# Design review: an antibody Fv against a polyketide synthase

The starting design was an antibody Fv modelled against an acidic surface of a polyketide synthase, whose sequence here may represent a single domain. All structures and binding outcomes came from computation rather than measurement.

Target: MPVQLTATEIEQWLVGRVVAYGKIQADDFTVDTPLAELGLDSVYALTLCGDIEDEFQLEVDPTIVWDHPTIRELAEGILQRAEE

Starting design: VH: QVQLVQSGAEVKKPGASVKVSCKASGYTFTRYFMHWVRQAPGQGLEWMGYIRTKSGRAKYHQNFKDRVTMTRDTSISTAYMELSRLRSDDTAVYYCARLHKHNYYGPALYYWGQGTTVTVSS VL: DIVMSQSPSSLSASVGDRVTITCKSSQSLLLSGGNYNKLAWYQQKPGKSPKLLILWASNRASGVPDRFSGSGSGTDFTLTISSLQPEDFATYYCQQNQGSYTFGQGTKLEIK

In silico complex, binder last:
Amino acid sequence: MPVQLTATEIEQWLVGRVVAYGKIQADDFTVDTPLAELGLDSVYALTLCGDIEDEFQLEVDPTIVWDHPTIRELAEGILQRAEE
Amino acid sequence: QVQLVQSGAEVKKPGASVKVSCKASGYTFTRYFMHWVRQAPGQGLEWMGYIRTKSGRAKYHQNFKDRVTMTRDTSISTAYMELSRLRSDDTAVYYCARLHKHNYYGPALYYWGQGTTVTVSS
Amino acid sequence: DIVMSQSPSSLSASVGDRVTITCKSSQSLLLSGGNYNKLAWYQQKPGKSPKLLILWASNRASGVPDRFSGSGSGTDFTLTISSLQPEDFATYYCQQNQGSYTFGQGTKLEIK
Repeated sequence: MPVQLTATEIEQWLVGRVVAYGKIQADDFTVDTPLAELGLDSVYALTLCGDIEDEFQLEVDPTIVWDHPTIRELAEGILQRAEE
Repeated sequence: QVQLVQSGAEVKKPGASVKVSCKASGYTFTRYFMHWVRQAPGQGLEWMGYIRTKSGRAKYHQNFKDRVTMTRDTSISTAYMELSRLRSDDTAVYYCARLHKHNYYGPALYYWGQGTTVTVSS
Repeated sequence: DIVMSQSPSSLSASVGDRVTITCKSSQSLLLSGGNYNKLAWYQQKPGKSPKLLILWASNRASGVPDRFSGSGSGTDFTLTISSLQPEDFATYYCQQNQGSYTFGQGTKLEIK
């Protein structure tokens, strides 16, 4: 059966990036927690965008974080762009 | 139809530079990164890096970072790879390559240019 | 940088043979939370650009015959050709595509 990237896989990757930035533990948030509450200021938002670009080979504008204000929504946005 | 058409063969002396072009058509140029891969005669494929075509920012493999420059001109949908301080072991075929648009293919290199032969000899 | 090692570097086989080529990465290529391995296989014939065969370690690219299959996960991967055809004599490369894009050194498949 073909393997395809899913929103859930992207969510898991995003959780890993948030934890890696060192501001919050995985137990302290969910994929529905607003990104603003995760300590993602403009510096970390830019870092996250760069990490998304490298991992998924997608050019993204920093506004993606404002347009998709949770990990769940951001994962769906990334998946949609990968499928365009 | 997606096409990647590269510039013609080049013969260079050691110490010179070469700039290879890759003209894209059949898609929105700034939506996809452009990769560069080379292959010396009788040898394997060697990834050199990629350029983010919208922003112009590039990522280079460590073996090339001091000698390679990747650029693009969005007005003519063309990517460039320039390699400086050429040595004889830079003799190779140079390819541009791009991802497919569908998630099914992931980040694998689906579309390839025809290749540009660069020969470096004294 | 992730190092990709292919085995064997060359092999000879006859039409109709089953052939396996292995590829090992120095780091896991498995995307967290699934079976999404960032590993591709390419076929290249002399004088031609590489052709994508397999992506995500096991998905066949469009138009690739069913006799080609990919398997493996994490660090150990295999490309299998179940019944070798005359057009399959080529060089095969694995490639990791996890941020950087490094290729194995290649496996040349020759007619016996």

Numbering is sequential along each chain, not by an antibody scheme. Binder residues are marked VH or VL, and unmarked residues belong to the target.

VH covered the target from Glu53 to Glu59. VH Phe33, VH His35 and VH Tyr50 gathered around Gln57, while VH Arg52 and VH Arg57 formed salt bridges nearby. VL lay along the N-terminal loop and the helix bearing Glu9 and Trp13. Each trial was compared with the baseline, the best design up to that point.

## 1. VH S55I/VL G34A

VH Ser55 hydrogen-bonded to Glu59 through both side chain and backbone, and the VL Gly34 backbone bonded to Glu9. The pair of edits was inferior by the score and gave no reliable pose. Losing the hydroxyl or the glycine's flexibility could have been responsible.

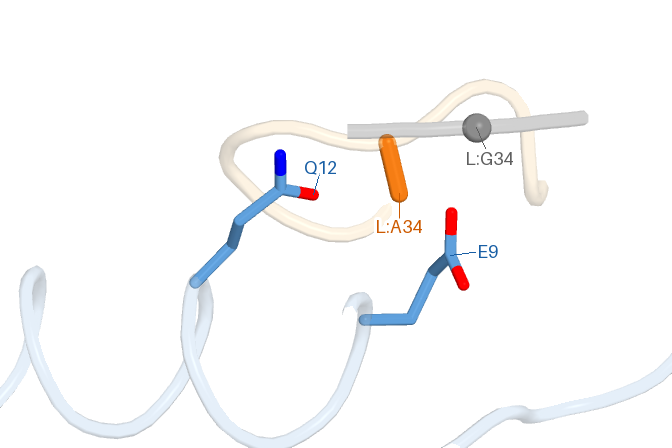
VL G34A near Glu9 and Gln12, with the old side chain gray, the new one orange and target residues blue. Only one of the repeated predictions is pictured each time, with dashes for its possible hydrogen bonds; the text goes by what most predictions agree on, which may be fewer bonds.

## 2. VH H35L

Leucine replaced VH His35, a hydrogen-bond partner of Gln57. The score rated this variant inferior. It could not be placed confidently, perhaps because leucine offered the glutamine amide no polar partner.

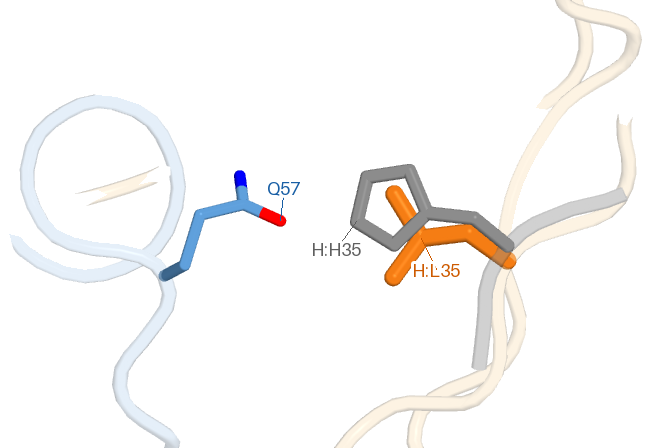
VH H35L beside Gln57, with the variant laid onto the baseline's pose.

## 3. VH N103W

VH Asn103, which hydrogen-bonded to the Leu5 backbone, became tryptophan. The result was inferior by the score, with an uncertain pose. A bulky indole probably fitted poorly where a small amide had met the main chain.

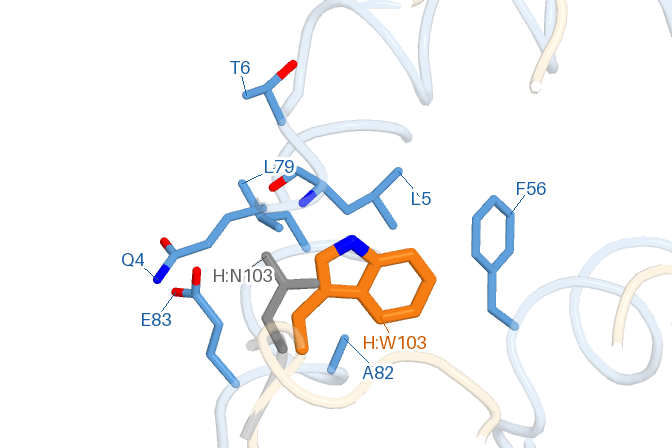
VH N103W laid onto the baseline's pose, near Gln4, Leu5, Ala82 and Glu83.

## 4. VL G33H

Histidine went in at VL Gly33, which only grazed Glu9. By the score, the edit was inferior. No dependable complex emerged, and the loop may have needed glycine's small size or backbone freedom.

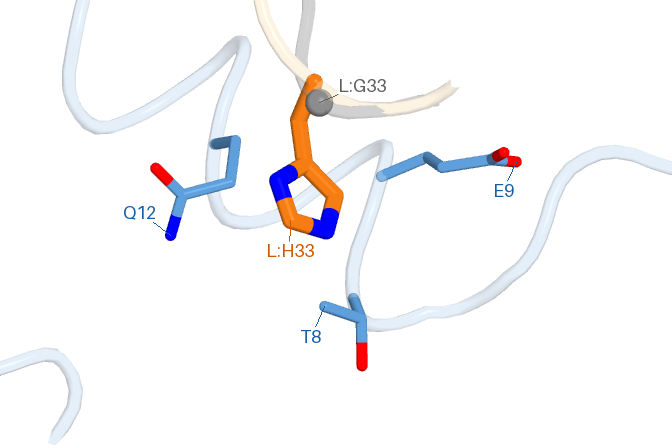
VL G33H near Thr8, Glu9 and Gln12.

## 5. VL S32T

This edit added a methyl group to VL Ser32, at the fringe of Glu9 and Gln12. The score was essentially unchanged, and the baseline stayed. Threonine brushed those residues and Trp13, apparently too lightly to matter.

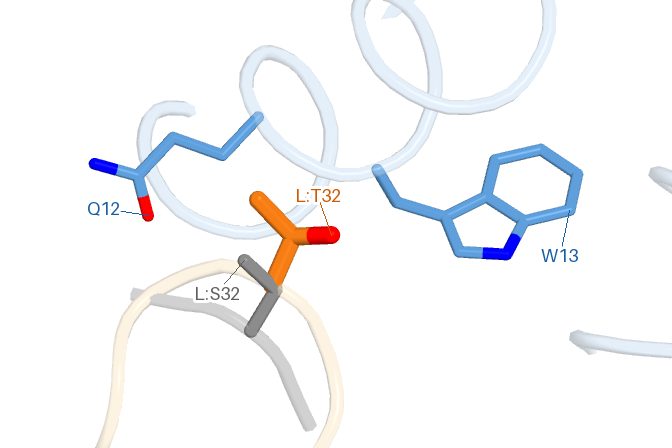
VL S32T beside Gln12 and Trp13.

## 6. VL N35L

VL Asn35, in faint contact with Val3, became leucine. The variant scored about level and was not kept. Leucine merely skimmed Val3 and Glu9, so it probably buried little of its hydrophobic surface.

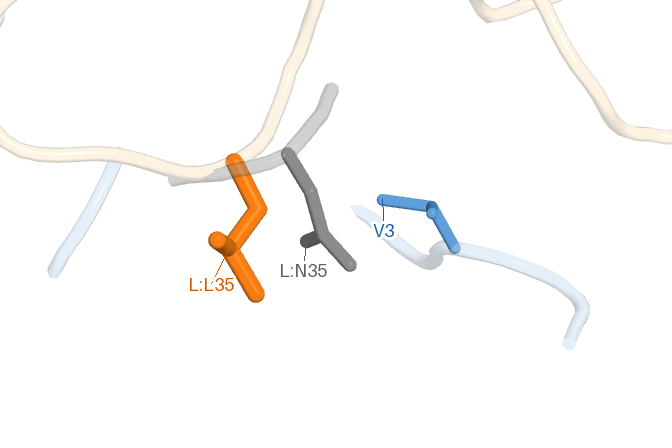
VL N35L beside Val3.

## 7. VH H102R

Arginine replaced VH His102, which scarcely reached Ala82. This design was far superior by the score and became the baseline.

The arginine held no persistent target contact. Elsewhere, VL Tyr101 gained a hydrogen bond to Gln57, but VH Arg31 lost its salt bridge to Glu84, and VH Asn103 and VL Tyr36 lost their bonds to the target backbone. These contacts did not explain the gain, although added positive charge may have suited the acidic surface.

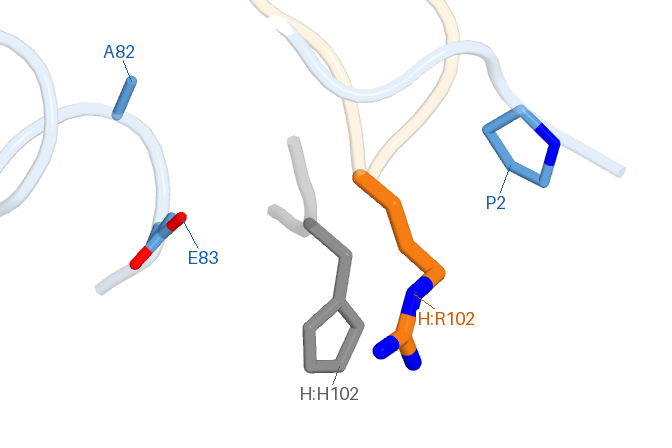
VH H102R with Pro2, Ala82 and Glu83.

## 8. VH Y50R

VH Tyr50 hydrogen-bonded to Asp54 and rested against Gln57. Arginine in its place was far inferior by the score. No trustworthy pose remained. Despite the nearby acid, a flexible cation probably could not replace the ring, and it may have been repelled by VH Arg52.

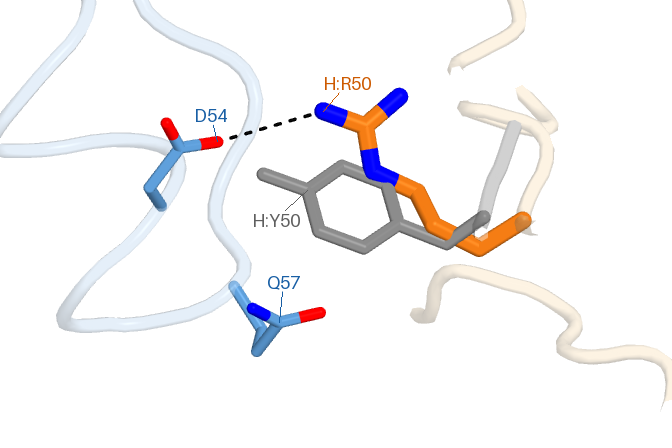
VH Y50R beside Asp54 and Gln57.

## 9. VL W56F

VL Trp56, then lying against Val3, was reduced to phenylalanine. The two were comparable by the score, so tryptophan stayed. The smaller ring kept the Val3 contact. A new backbone bond between VH Tyr105 and Val3 may have offset losses elsewhere, including the salt bridge from VH Arg52 to Asp54.

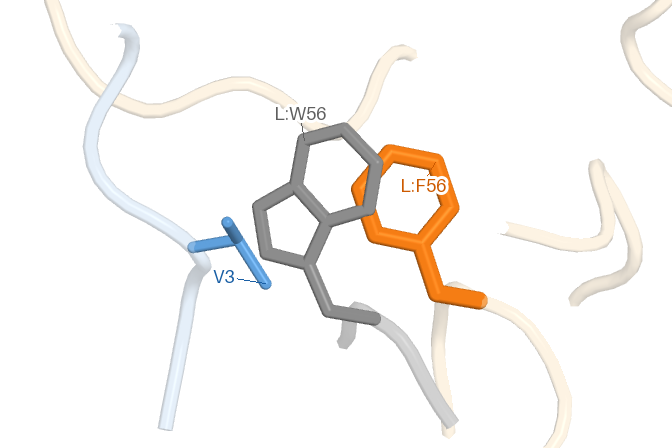
VL W56F beside Val3.

## 10. VH Y50H

Histidine took the place of VH Tyr50, the partner of Asp54 and Gln57. It proved inferior by the score. The new ring hardly reached either residue, suggesting that an aromatic side chain needed tyrosine's length here.

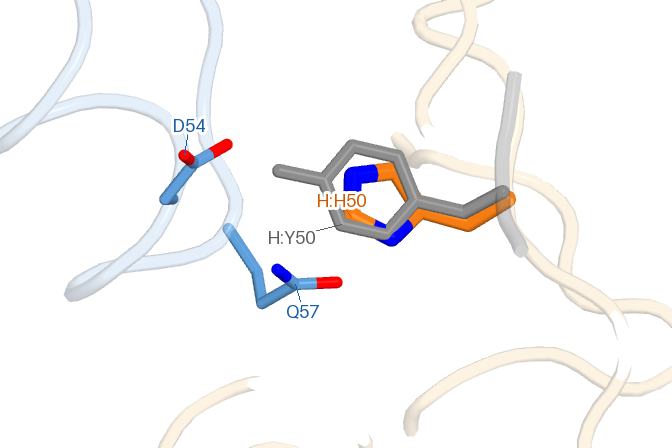
VH Y50H with Asp54 and Gln57.

## 11. VH Y50G/VL K38N

These edits removed the VH Tyr50 side chain from Asp54 and Gln57 and replaced VL Lys38, which formed a salt bridge with Glu55. Together they were inferior by the score. Glycine made no lasting contact, asparagine held Glu55 by a hydrogen bond alone, and VL Tyr101 lost its bond to Gln57. Lost packing and lost charge pairing could both have contributed.

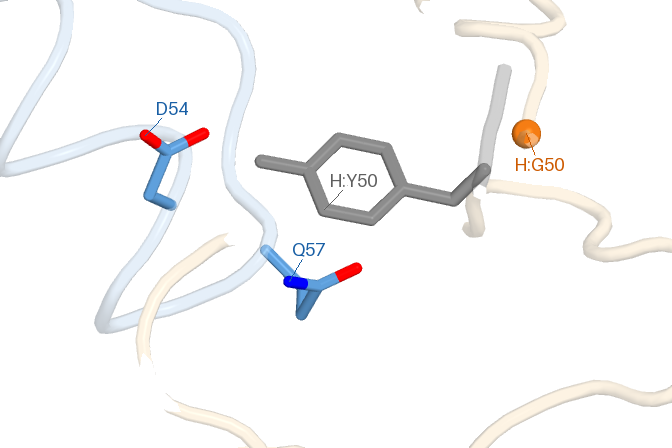
VH Y50G near Asp54 and Gln57.

## 12. VH F33N

VH Phe33, which lay across Glu53, Gln57, Leu58 and Glu59, became asparagine. The score placed this variant as far inferior, and its pose was unresolved. A small amide probably could not supply the broad surface on which those residues had rested.

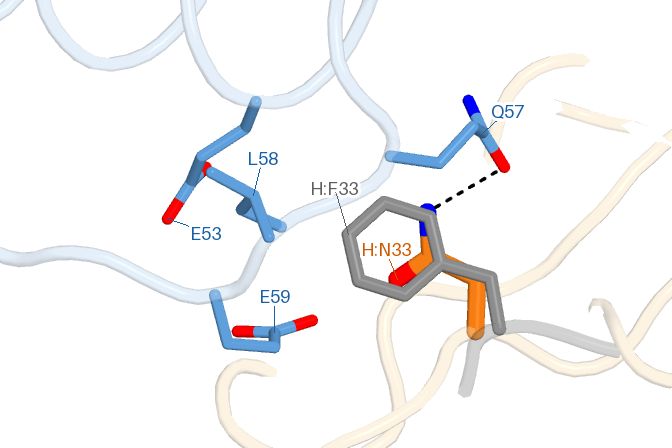
VH F33N among Glu53, Gln57, Leu58 and Glu59.

## 13. VH F33T/VL G33L

Threonine replaced VH Phe33 on that same patch, while leucine replaced VL Gly33, then just touching Gln12. The combination was far inferior by the score. It yielded no convincing pose. Loss of the ring was a plausible cause, but both positions had already tolerated a substitution poorly, and their effects were not separated.

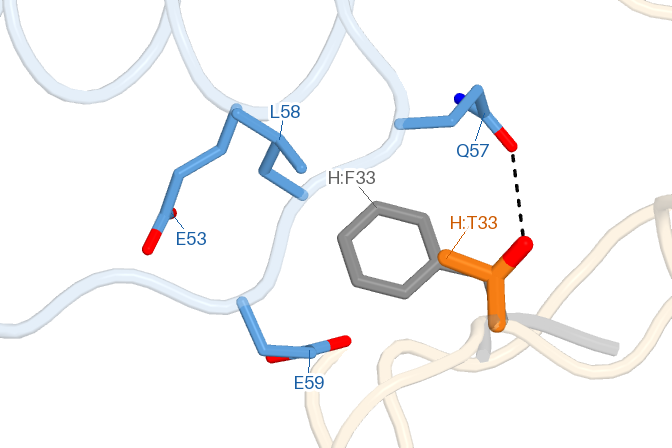
VH F33T among Glu53, Gln57, Leu58 and Glu59.

## 14. VL Y36R

VL Tyr36, packed against Val3 and Glu9, became arginine. Superior by the score, this variant became the baseline, with VH H102R retained.

The new arginine formed a salt bridge with Glu9, bonded to the backbones of Val3 and Gln4, and lay against Leu5. Its guanidinium likely suited a site that offered both an acid and backbone carbonyls. VH Arg102 also settled against Gln57 and bonded to its backbone, although VH Phe33 lost its packing with Glu53.

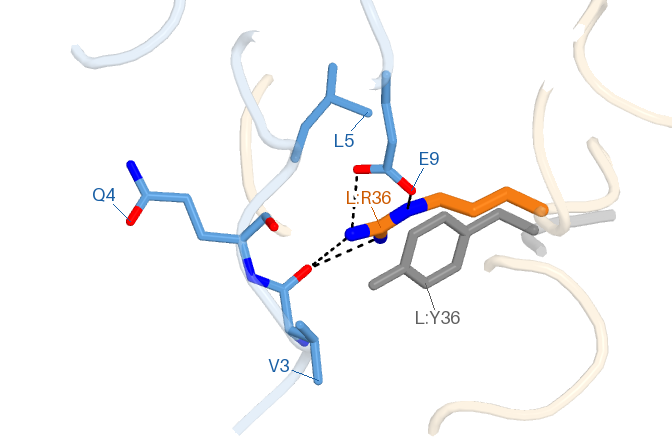
VL Y36R with Val3, Gln4, Leu5 and Glu9.

## 15. VH R31K

Lysine replaced VH Arg31, by then only in marginal contact with Glu84. The score hardly moved, and the baseline stood. Lysine's contact was equally slight, consistent with a peripheral position.

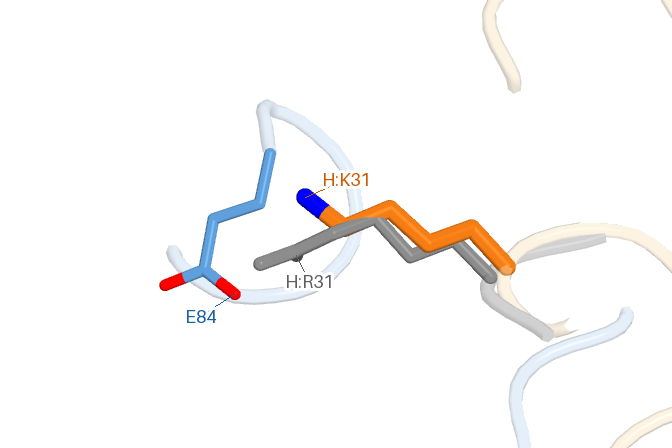
VH R31K beside Glu84.

## 16. VH R31Q/VL L31W

VH Arg31, at the edge of Glu84, became glutamine, and VL Leu31, resting on Trp13, became tryptophan. The pair was superior by the score, and both edits entered the baseline.

Glutamine had no stable target contact. Tryptophan spread across Leu5, Glu9, Trp13, Glu55 and Phe56 and hydrogen-bonded to Glu55. Further bonds appeared from VH Tyr50 to Gln57, VH Asn103 to Ala82 and VH Tyr104 to Gln4. An indole filling space between the helices was a plausible explanation, but neither edit was tried alone.

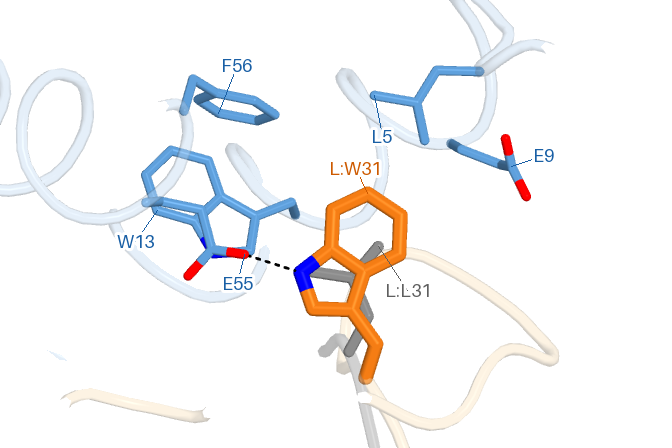
VL L31W among Leu5, Glu9, Trp13, Glu55 and Phe56.

## 17. VH K54Y

VH Lys54, whose backbone bonded to Glu59, became tyrosine. The variant was roughly equivalent by the score and was not carried forward. The bond persisted, presumably because it did not depend on the side chain.

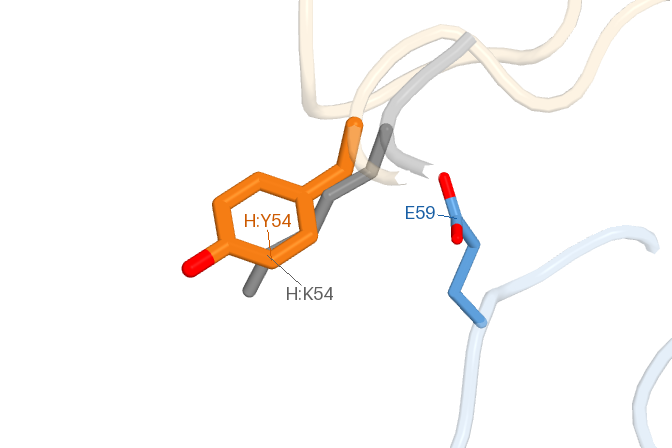
VH K54Y beside Glu59.

## 18. VH R102Q/VL R36Y

Glutamine replaced VH Arg102, which bonded to the Gln57 backbone and lay against Gln57, Leu58 and Ala82. VL Arg36, which held Glu9 and the N-terminal loop, returned to tyrosine. By the score, the result was far inferior.

Glutamine only brushed its neighbours. Tyrosine packed against Val3, Leu5 and Glu9 and hydrogen-bonded to Glu9, but lacked the salt bridge and backbone bonds. Losing these contacts and both positive charges probably hurt, though each edit's share was unknown.

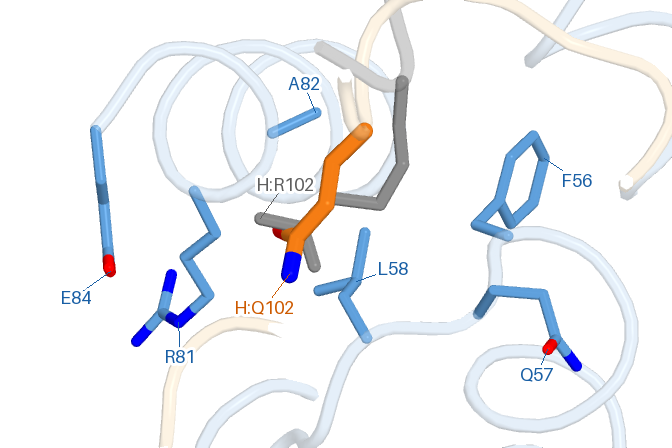
VH R102Q near Phe56, Gln57, Leu58 and Ala82.

## The best design and what the target wanted

The best design came from trial 16 and carried VH R31Q/H102R and VL L31W/Y36R. It was far superior to the start by the score, with a confidently predicted interface.

Final design: VH: QVQLVQSGAEVKKPGASVKVSCKASGYTFTQYFMHWVRQAPGQGLEWMGYIRTKSGRAKYHQNFKDRVTMTRDTSISTAYMELSRLRSDDTAVYYCARLHKRNYYGPALYYWGQGTTVTVSS VL: DIVMSQSPSSLSASVGDRVTITCKSSQSLLWSGGNRNKLAWYQQKPGKSPKLLILWASNRASGVPDRFSGSGSGTDFTLTISSLQPEDFATYYCQQNQGSYTFGQGTKLEIK

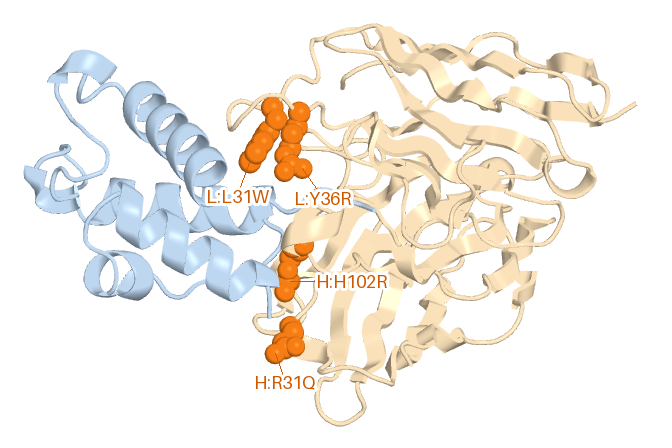
The final complex, with the target pale blue, the binder pale orange and side chains that differ from the start as orange spheres.

Around Gln57, the predictions favored aromatic packing from VH Phe33 and VH Tyr50, with a polar partner at VH His35. They also favored well-placed positive charge: VL Arg36 at Glu9, VL Lys38 at Glu55, VH Arg52 at Glu53 and Asp54, VH Arg57 at Glu53, and VH Arg102 by the Gln57 backbone. The best model added a broad ring, VL Trp31, against Trp13 and Phe56, and kept compact VH Asn103 between Leu5 and Ala82.

The predictions disfavored shrinking the rings around Gln57, arginine at VH position 50, and bulk at VH position 103 or VL position 33. Evidence for keeping VH Ser55 and VL Gly34 came only from a paired edit. The substitutions tried at VH position 54 and VL positions 32, 35 and 56 made little predicted difference.